# Nanobody variants against the putative RNase MJ0125

The target was the putative RNase MJ0125 from *Methanocaldococcus jannaschii*.

Target sequence: MPKRDIKAFLYDILSYMDDIINFTKDMDYEEFINNKAIKYAVIRCLEVIGEAVKKIPKDIREKYPHIPFKELAGMRDKLIHQYFGVDYLTVWETAKYEIPEIKKEFEKIIKDLEEK

Starting nanobody, numbered sequentially along the chain: EVQLVESGGGLVQPGRSLTLSCAASGSIDSKDFIGWYRQAPGKQRELVAAILGGGTYYADSVKGRFTISRDNAKNSIYLQMNSLRPEDTALYYCARRKMVSFLNQYWGQGTQVTVSS

Modelled complex:
Amino acid sequence: MPKRDIKAFLYDILSYMDDIINFTKDMDYEEFINNKAIKYAVIRCLEVIGEAVKKIPKDIREKYPHIPFKELAGMRDKLIHQYFGVDYLTVWETAKYEIPEIKKEFEKIIKDLEEK
Amino acid sequence: EVQLVESGGGLVQPGRSLTLSCAASGSIDSKDFIGWYRQAPGKQRELVAAILGGGTYYADSVKGRFTISRDNAKNSIYLQMNSLRPEDTALYYCARRKMVSFLNQYWGQGTQVTVSS
């Protein structure tokens, strides 16, 4: 995958992360669990991010071993099992607290690619 | 498999301090989500402090008063609670999971903190 295609792809991932951040802004867990529209929108964004992460080249992913790429890549499969064992508290915590921290790490990848 | 043991709770006067500790089996790494939660009677469990990735989180109600920390050599997680208020009265739980896991979380037994004059 050419570096320009990778960068545009990473920006698309960041856009979905920004959507999650905006959807959960000024919200607590009780509001989240009782709002089906926001819950489904957040879950959809997480699923799309997971599918997109699968397309990041292995050589890129290996340069950043502190980023949970394997776990991210598996988000869609895990969330499909939401009918049988998904913990909505941990979905909320991923969306509200983990996604903003992970976004910072993805921004570092883009910065590193721009310096090359 | 991670097993968690909370300790350090008690009865204290408003304005005093307590340190809660949580011993965990297994090593703690940068892909862990580590949180302190509390639950008052009749209320839902709420996250009060967390260590995740390269950052920390504090609920607004405890920001500036509580500090979460870890000691990787002892596989231990601490919650320093300063300037305690009656509203901090709750059963406090420590929890540890991998980031982006979505799996059910297993909780410790909790340690009771009661702030009363």

All structures and binding outcomes were computational predictions, and none was measured.

## Round 1

The binder received phenylalanine in place of both Lys31 (CDR1) and Val100 (CDR3), and valine in place of Leu103. Lys31 had touched target Pro65, His66 and Pro68, Val100 had packed against target Glu71, Leu72 and Met75, and Leu103 had made little contact.

The combination was predicted to improve binding and became the parent sequence. Phe100 kept the valine's packing partners and added target Pro68, Thr94, Glu98, Ile99 and Ile102. Phe31 met target His66 and Glu105, while Val103 stayed peripheral. Fuller packing at position 100 was a plausible cause, although no mutation was isolated.

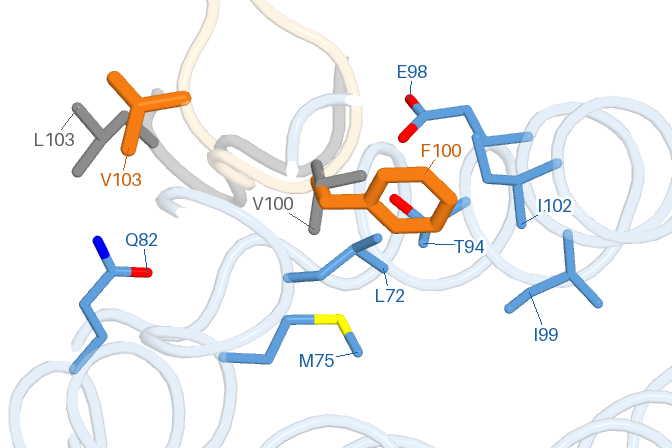
Phenylalanine in place of Val100 and valine in place of Leu103 (old side chains gray, new orange), with target Leu72, Met75, Gln82 and Ile102 (blue). The close-ups each come from a single predicted structure, whose polar contacts are dashed; some don't hold up in repeat predictions, and the text doesn't count them.

## Round 2

Tyrosine was put in place of Phe33, lysine in place of Phe100 and histidine in place of Phe102. Phe33 had contacted target Glu93, Tyr97 and Glu98, while the other two rings had covered a largely hydrophobic surface including target Leu72, Met75 and Leu79.

Predicted binding was severely impaired, and the parent sequence was kept. The variant could not be placed reliably, so its contacts were unknown. Burying polar groups against nonpolar residues may have been costly.

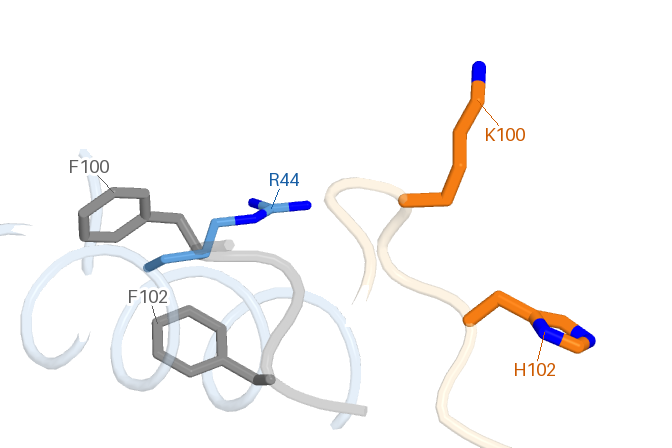
Lysine in place of Phe100 and histidine in place of Phe102, with target Arg44 and the old binder superimposed on the new pose.

## Round 3

This round combined tyrosine in place of Phe31, methionine in place of Tyr57 (CDR2) and asparagine in place of Met99. On the target, Phe31 had touched His66 and Glu105, Tyr57 had touched Tyr97 and Glu101, and Met99 had touched Glu98.

The set was predicted to impair binding greatly and was dropped. Tyr31 made no stable contact, Met57 retained only target Tyr97, and Asn99 still met target Glu98. Weaker aromatic packing may have contributed, as binder Phe33 and Leu47 also lost target Tyr97.

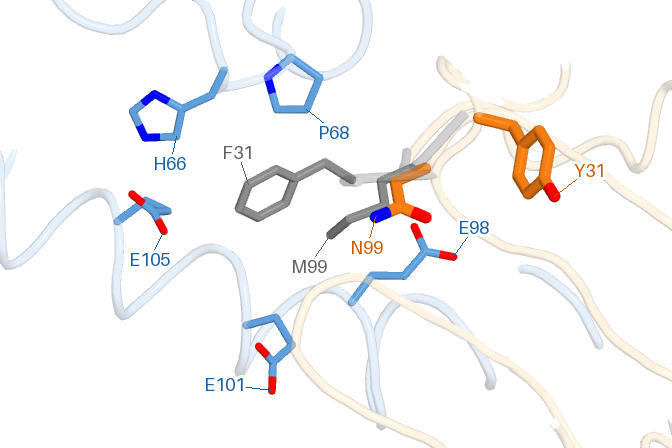
Asparagine in place of Met99 and tyrosine in place of Phe31, with target His66, Glu98 and Glu105.

## Round 4

Proline was introduced in place of Phe102, whose ring had lain against target Leu46, Met75, Lys78, Leu79, Val91 and Thr94.

The mutation was predicted to impair binding and was not retained. Pro102 reached only target Lys78 and Thr90, suggesting that its small ring could not fill the hydrophobic pocket.

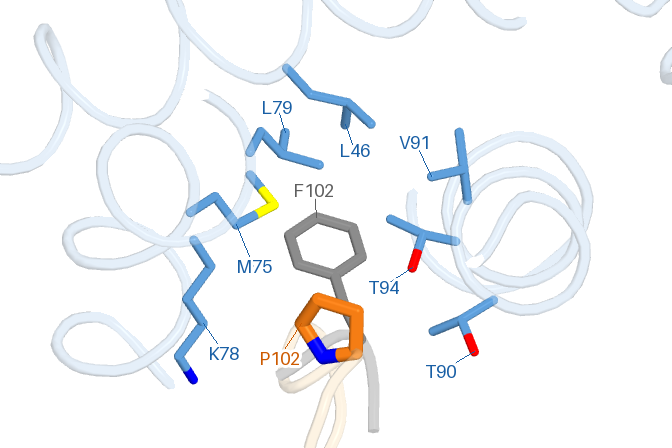
Proline in place of Phe102, with target Met75, Lys78, Leu79 and Val91.

## Round 5

Glutamine was tested in place of Ser101, which had only grazed target Lys78.

Predicted binding was essentially unchanged, so serine stayed. Gln101 formed a hydrogen bond to that lysine, perhaps gaining little because such bonds compete with water.

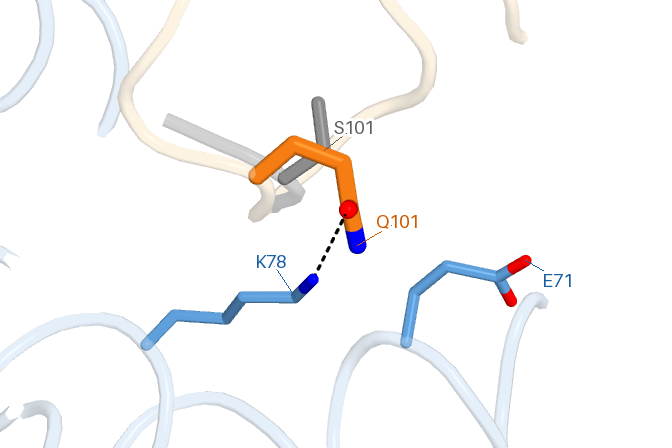
Glutamine in place of Ser101, with target Glu71 and Lys78.

## Round 6

The variant carried threonine in place of Asp29, aspartate in place of Ser30 and proline in place of Phe102. Neither CDR1 residue had made a lasting contact, whereas Phe102 had filled the pocket around target Met75 and Leu79.

These mutations were predicted to impair binding and were discarded. Thr29 and Asp30 stayed off the interface, and Pro102 packed only against target Lys78, keeping a backbone hydrogen bond to target Thr90. Given round 4, proline probably accounted for the loss.

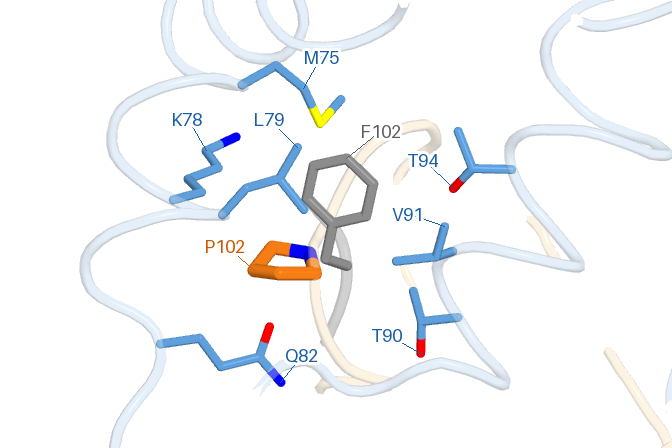
Proline in place of Phe102, with target Met75, Lys78, Leu79 and Thr90.

## Round 7

In CDR2, arginine was put in place of Leu52, which had rested on target Glu98 and Glu101.

A large impairment of binding was predicted, and leucine was kept. Arg52 packed against target Tyr97 and hydrogen-bonded to its backbone, but formed no salt bridge with either glutamate. Binder Phe33 lost target Tyr97 and Glu98, suggesting that the long, charged side chain disturbed neighboring packing.

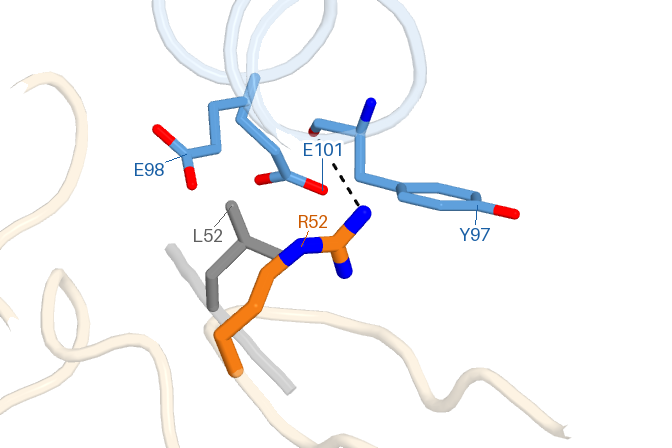
Arginine in place of Leu52, with target Tyr97, Glu98 and Glu101.

## Round 8

Arginine was tried in place of Met99, a CDR3 residue that had leaned on target Glu98.

The mutation had little effect on predicted binding and was not adopted. Arg99 only brushed the target, implying that methionine's contact mattered little.

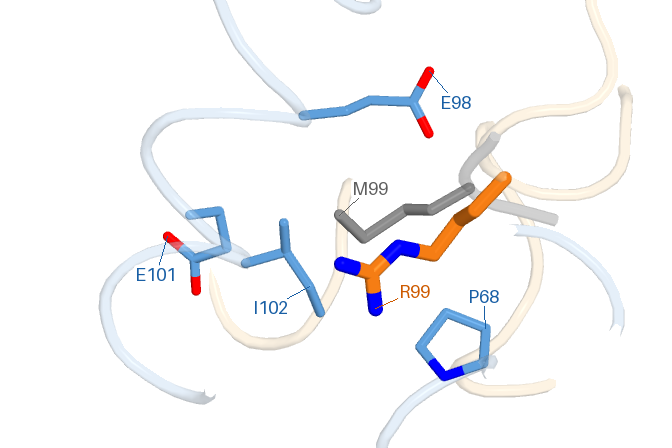
Arginine in place of Met99, with target Pro68, Glu98 and Glu101.

## Round 9

The binder received arginine in place of Gln105, a CDR3 residue without a consistent target contact.

This was predicted to improve binding slightly, and the variant became the parent sequence. Arg105 formed a hydrogen bond to target Thr90 and a salt bridge with target Glu93. Its long reach and guanidinium group probably suited this polar patch.

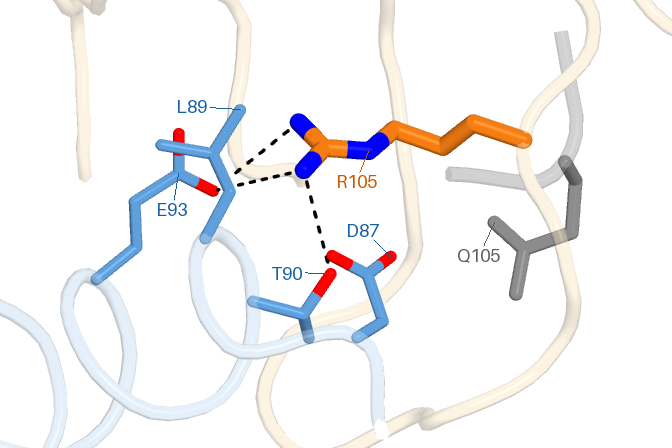
Arginine in place of Gln105, with target Thr90 and Glu93 and the old binder superimposed on the new pose.

## Round 10

Phenylalanine was introduced in place of Met99, whose only partner had been target Glu98.

Predicted binding was slightly impaired, so methionine stayed. Phe99 added packing against target Glu101, but binder Leu47 lost target Tyr97 and binder Leu52 lost target Glu98. Those shifts may have outweighed the gain.

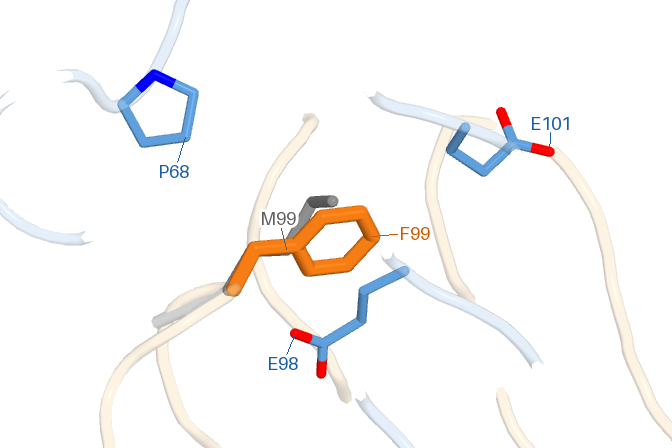
Phenylalanine in place of Met99, with target Pro68, Glu98 and Glu101.

## Round 11

Glycine was put in place of Phe100, which had nestled among target residues including Pro68, Leu72, Met75, Ile99 and Ile102.

The mutation was predicted to impair binding and was dropped. Gly100 preserved only the backbone hydrogen bond to target Glu98. Lost hydrophobic packing was the likely cause, possibly compounded by a more flexible loop.

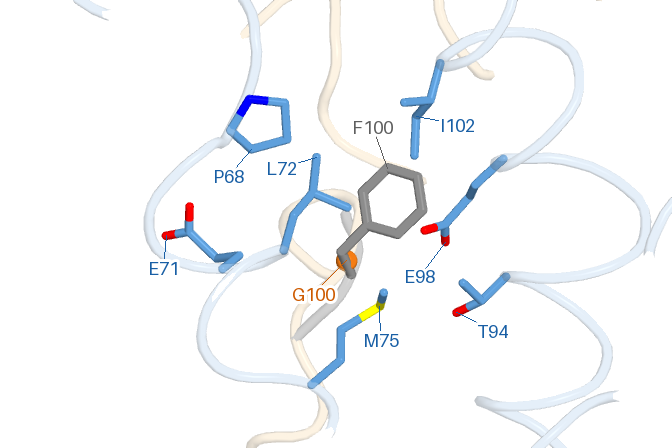
Glycine in place of Phe100, with target Leu72, Met75, Glu98 and Ile102.

## Round 12

Phenylalanine was tested in place of Leu52, which in this parent sequence had touched target Tyr97, Glu98 and Glu101.

Binding was predicted to improve, making this variant the parent sequence. Phe52 packed against target Tyr97 and Glu101, while binder Val103 gained target Lys78 and binder Arg105 gained target Leu89. The ring acquired no new partners, but its flat face may have fitted the tyrosine better.

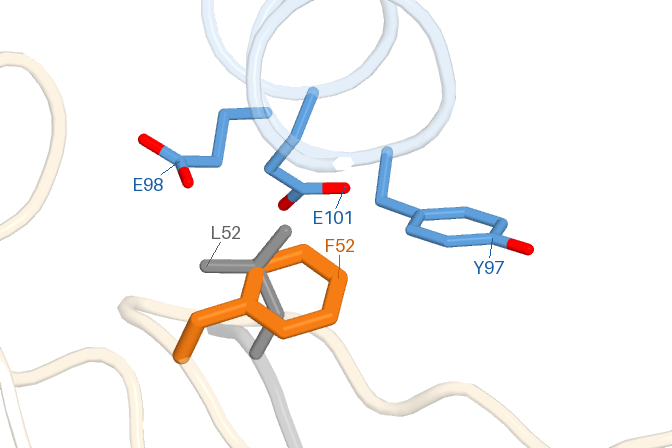
Phenylalanine in place of Leu52, with target Tyr97, Glu98 and Glu101.

## Round 13

Lysine was introduced in place of Tyr57, which had lain against target Tyr97.

No appreciable change in binding was predicted, and tyrosine was retained. Lys57 kept that contact and added a salt bridge with target Glu101, which may merely have compensated for the missing ring.

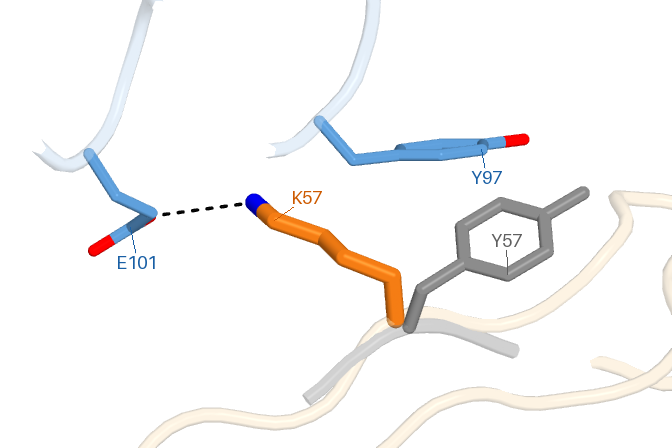
Lysine in place of Tyr57, with target Tyr97 and Glu101.

## Round 14

This round combined lysine in place of both Gly54 and Met99 with tyrosine in place of Ser101. Met99 had contacted target Glu98, while Gly54 had skimmed target Glu101, and Ser101 target Glu71 and Lys78.

Together they were predicted to impair binding, and none was kept. Lys99 formed a salt bridge with target Glu101 and Tyr101 packed against target Lys78, but Lys54 approached the like charge of target Lys108. Binder Phe31 and Phe52 also lost contacts, which may have offset the gains.

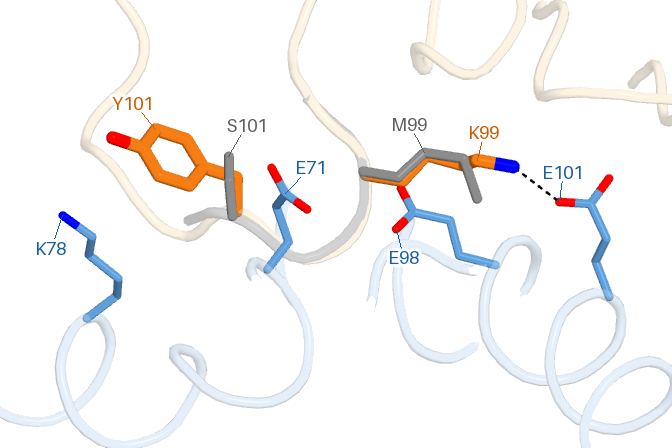
Lysine in place of Met99 and tyrosine in place of Ser101, with target Lys78, Glu98 and Glu101.

## Round 15

The variant carried glycine in place of Phe31, arginine in place of Phe33 and methionine in place of Phe52. These rings had covered, respectively, target His66 through Pro68, Glu93 and Glu98, and Tyr97 and Glu101.

Predicted binding was strongly impaired, leaving the parent sequence in place. Gly31 had no stable contact and Met52 scarcely reached the target. Arg33 formed a salt bridge with target Glu98, apparently too little to replace the aromatic packing.

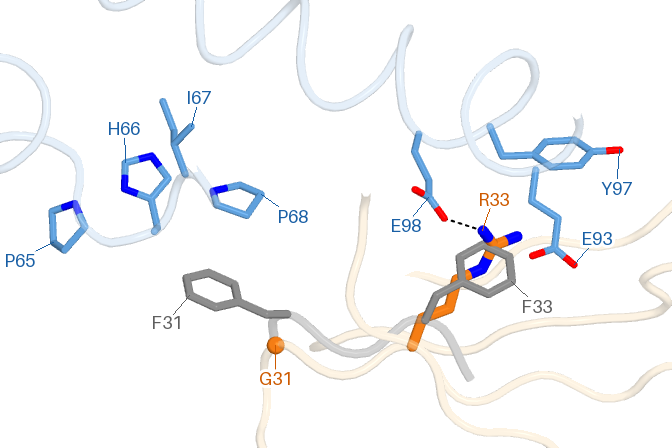
Arginine in place of Phe33 and glycine in place of Phe31, with target His66, Pro68, Glu93 and Glu98.

## Round 16

Lysine was put in place of Arg105, which had engaged target Leu89, Thr90 and Glu93.

The exchange was predicted to impair binding, so arginine stayed. Lys105 kept the hydrogen bond and salt bridge but lost the packing against target Leu89. Charge alone therefore seemed insufficient, and arginine's broad, planar tip probably mattered.

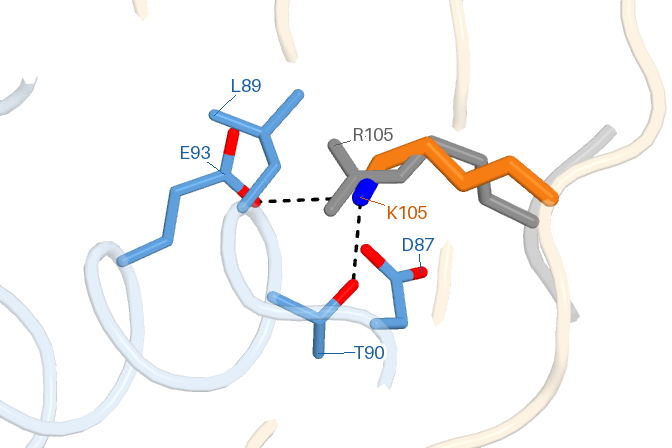
Lysine in place of Arg105, with target Leu89, Thr90 and Glu93.

## Round 17

Serine was introduced in place of Gly54, lysine in place of Met99 and leucine in place of Phe102. Gly54 had brushed target Glu101, Met99 had met target Glu98, and Phe102 had packed against target Met75, Leu79, Thr90, Val91 and Thr94.

The combination was predicted to impair binding and was discarded. Ser54 remained marginal, Lys99 paired with target Glu101, and Leu102 lost target Thr90 and Val91. An underfilled pocket was one possible cause, although binder Phe31 and Phe52 lost contacts too.

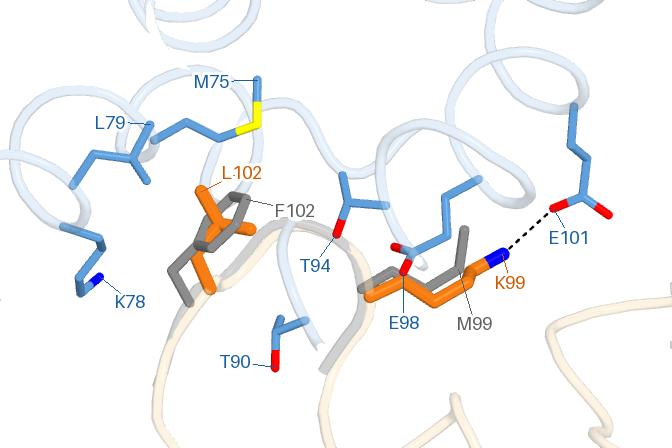
Leucine in place of Phe102 and lysine in place of Met99, with target Met75, Leu79, Thr90 and Glu101.

## Round 18

Lysine was tested alone in place of Gly54, which had lightly touched target Glu101.

Predicted binding stayed about the same, and glycine was kept. Lys54 again lay near target Lys108, so that repulsion alone was unlikely to explain round 14.

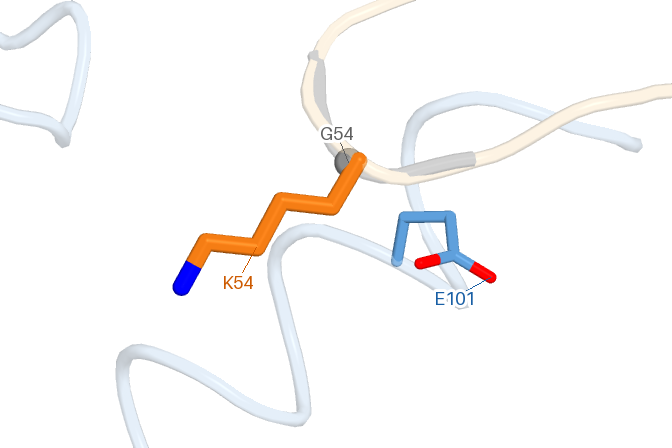
Lysine in place of Gly54, with target Glu101.

## Final design and target preferences

The best design came from round 12: EVQLVESGGGLVQPGRSLTLSCAASGSIDSFDFIGWYRQAPGKQRELVAAIFGGGTYYADSVKGRFTISRDNAKNSIYLQMNSLRPEDTALYYCARRKMFSFVNRYWGQGTQVTVSS

It carried Phe31, Phe52, Phe100, Val103 and Arg105. Together these mutations were predicted to improve binding greatly over the start, with a confidently modelled interface.

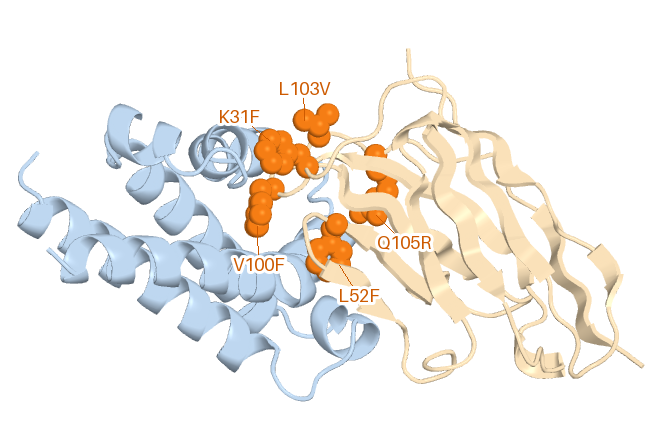
The final complex, with the target pale blue, the binder pale orange and side chains differing from the start as orange spheres.

The predictions favored phenylalanines at binder positions 100 and 102, filling the hydrophobic surface formed by target Leu72, Met75, Leu79, Val91 and Ile102. They also favored phenylalanine at position 52 against target Tyr97, and arginine at 105 beside target Leu89, Thr90 and Glu93. Binder Phe31 and Phe33 added packing but were changed only in combinations. Binder Tyr37 and Arg97, which bonded to target Glu93, and Leu47, which met target Tyr97, were never varied.

The predictions disfavored small or polar replacements for the CDR3 rings, arginine at position 52 despite the nearby glutamates, and lysine at 105. Binder positions 54, 57, 99 and 101 each tolerated a polar or charged residue, but extra hydrogen bonds or salt bridges there brought no predicted gain.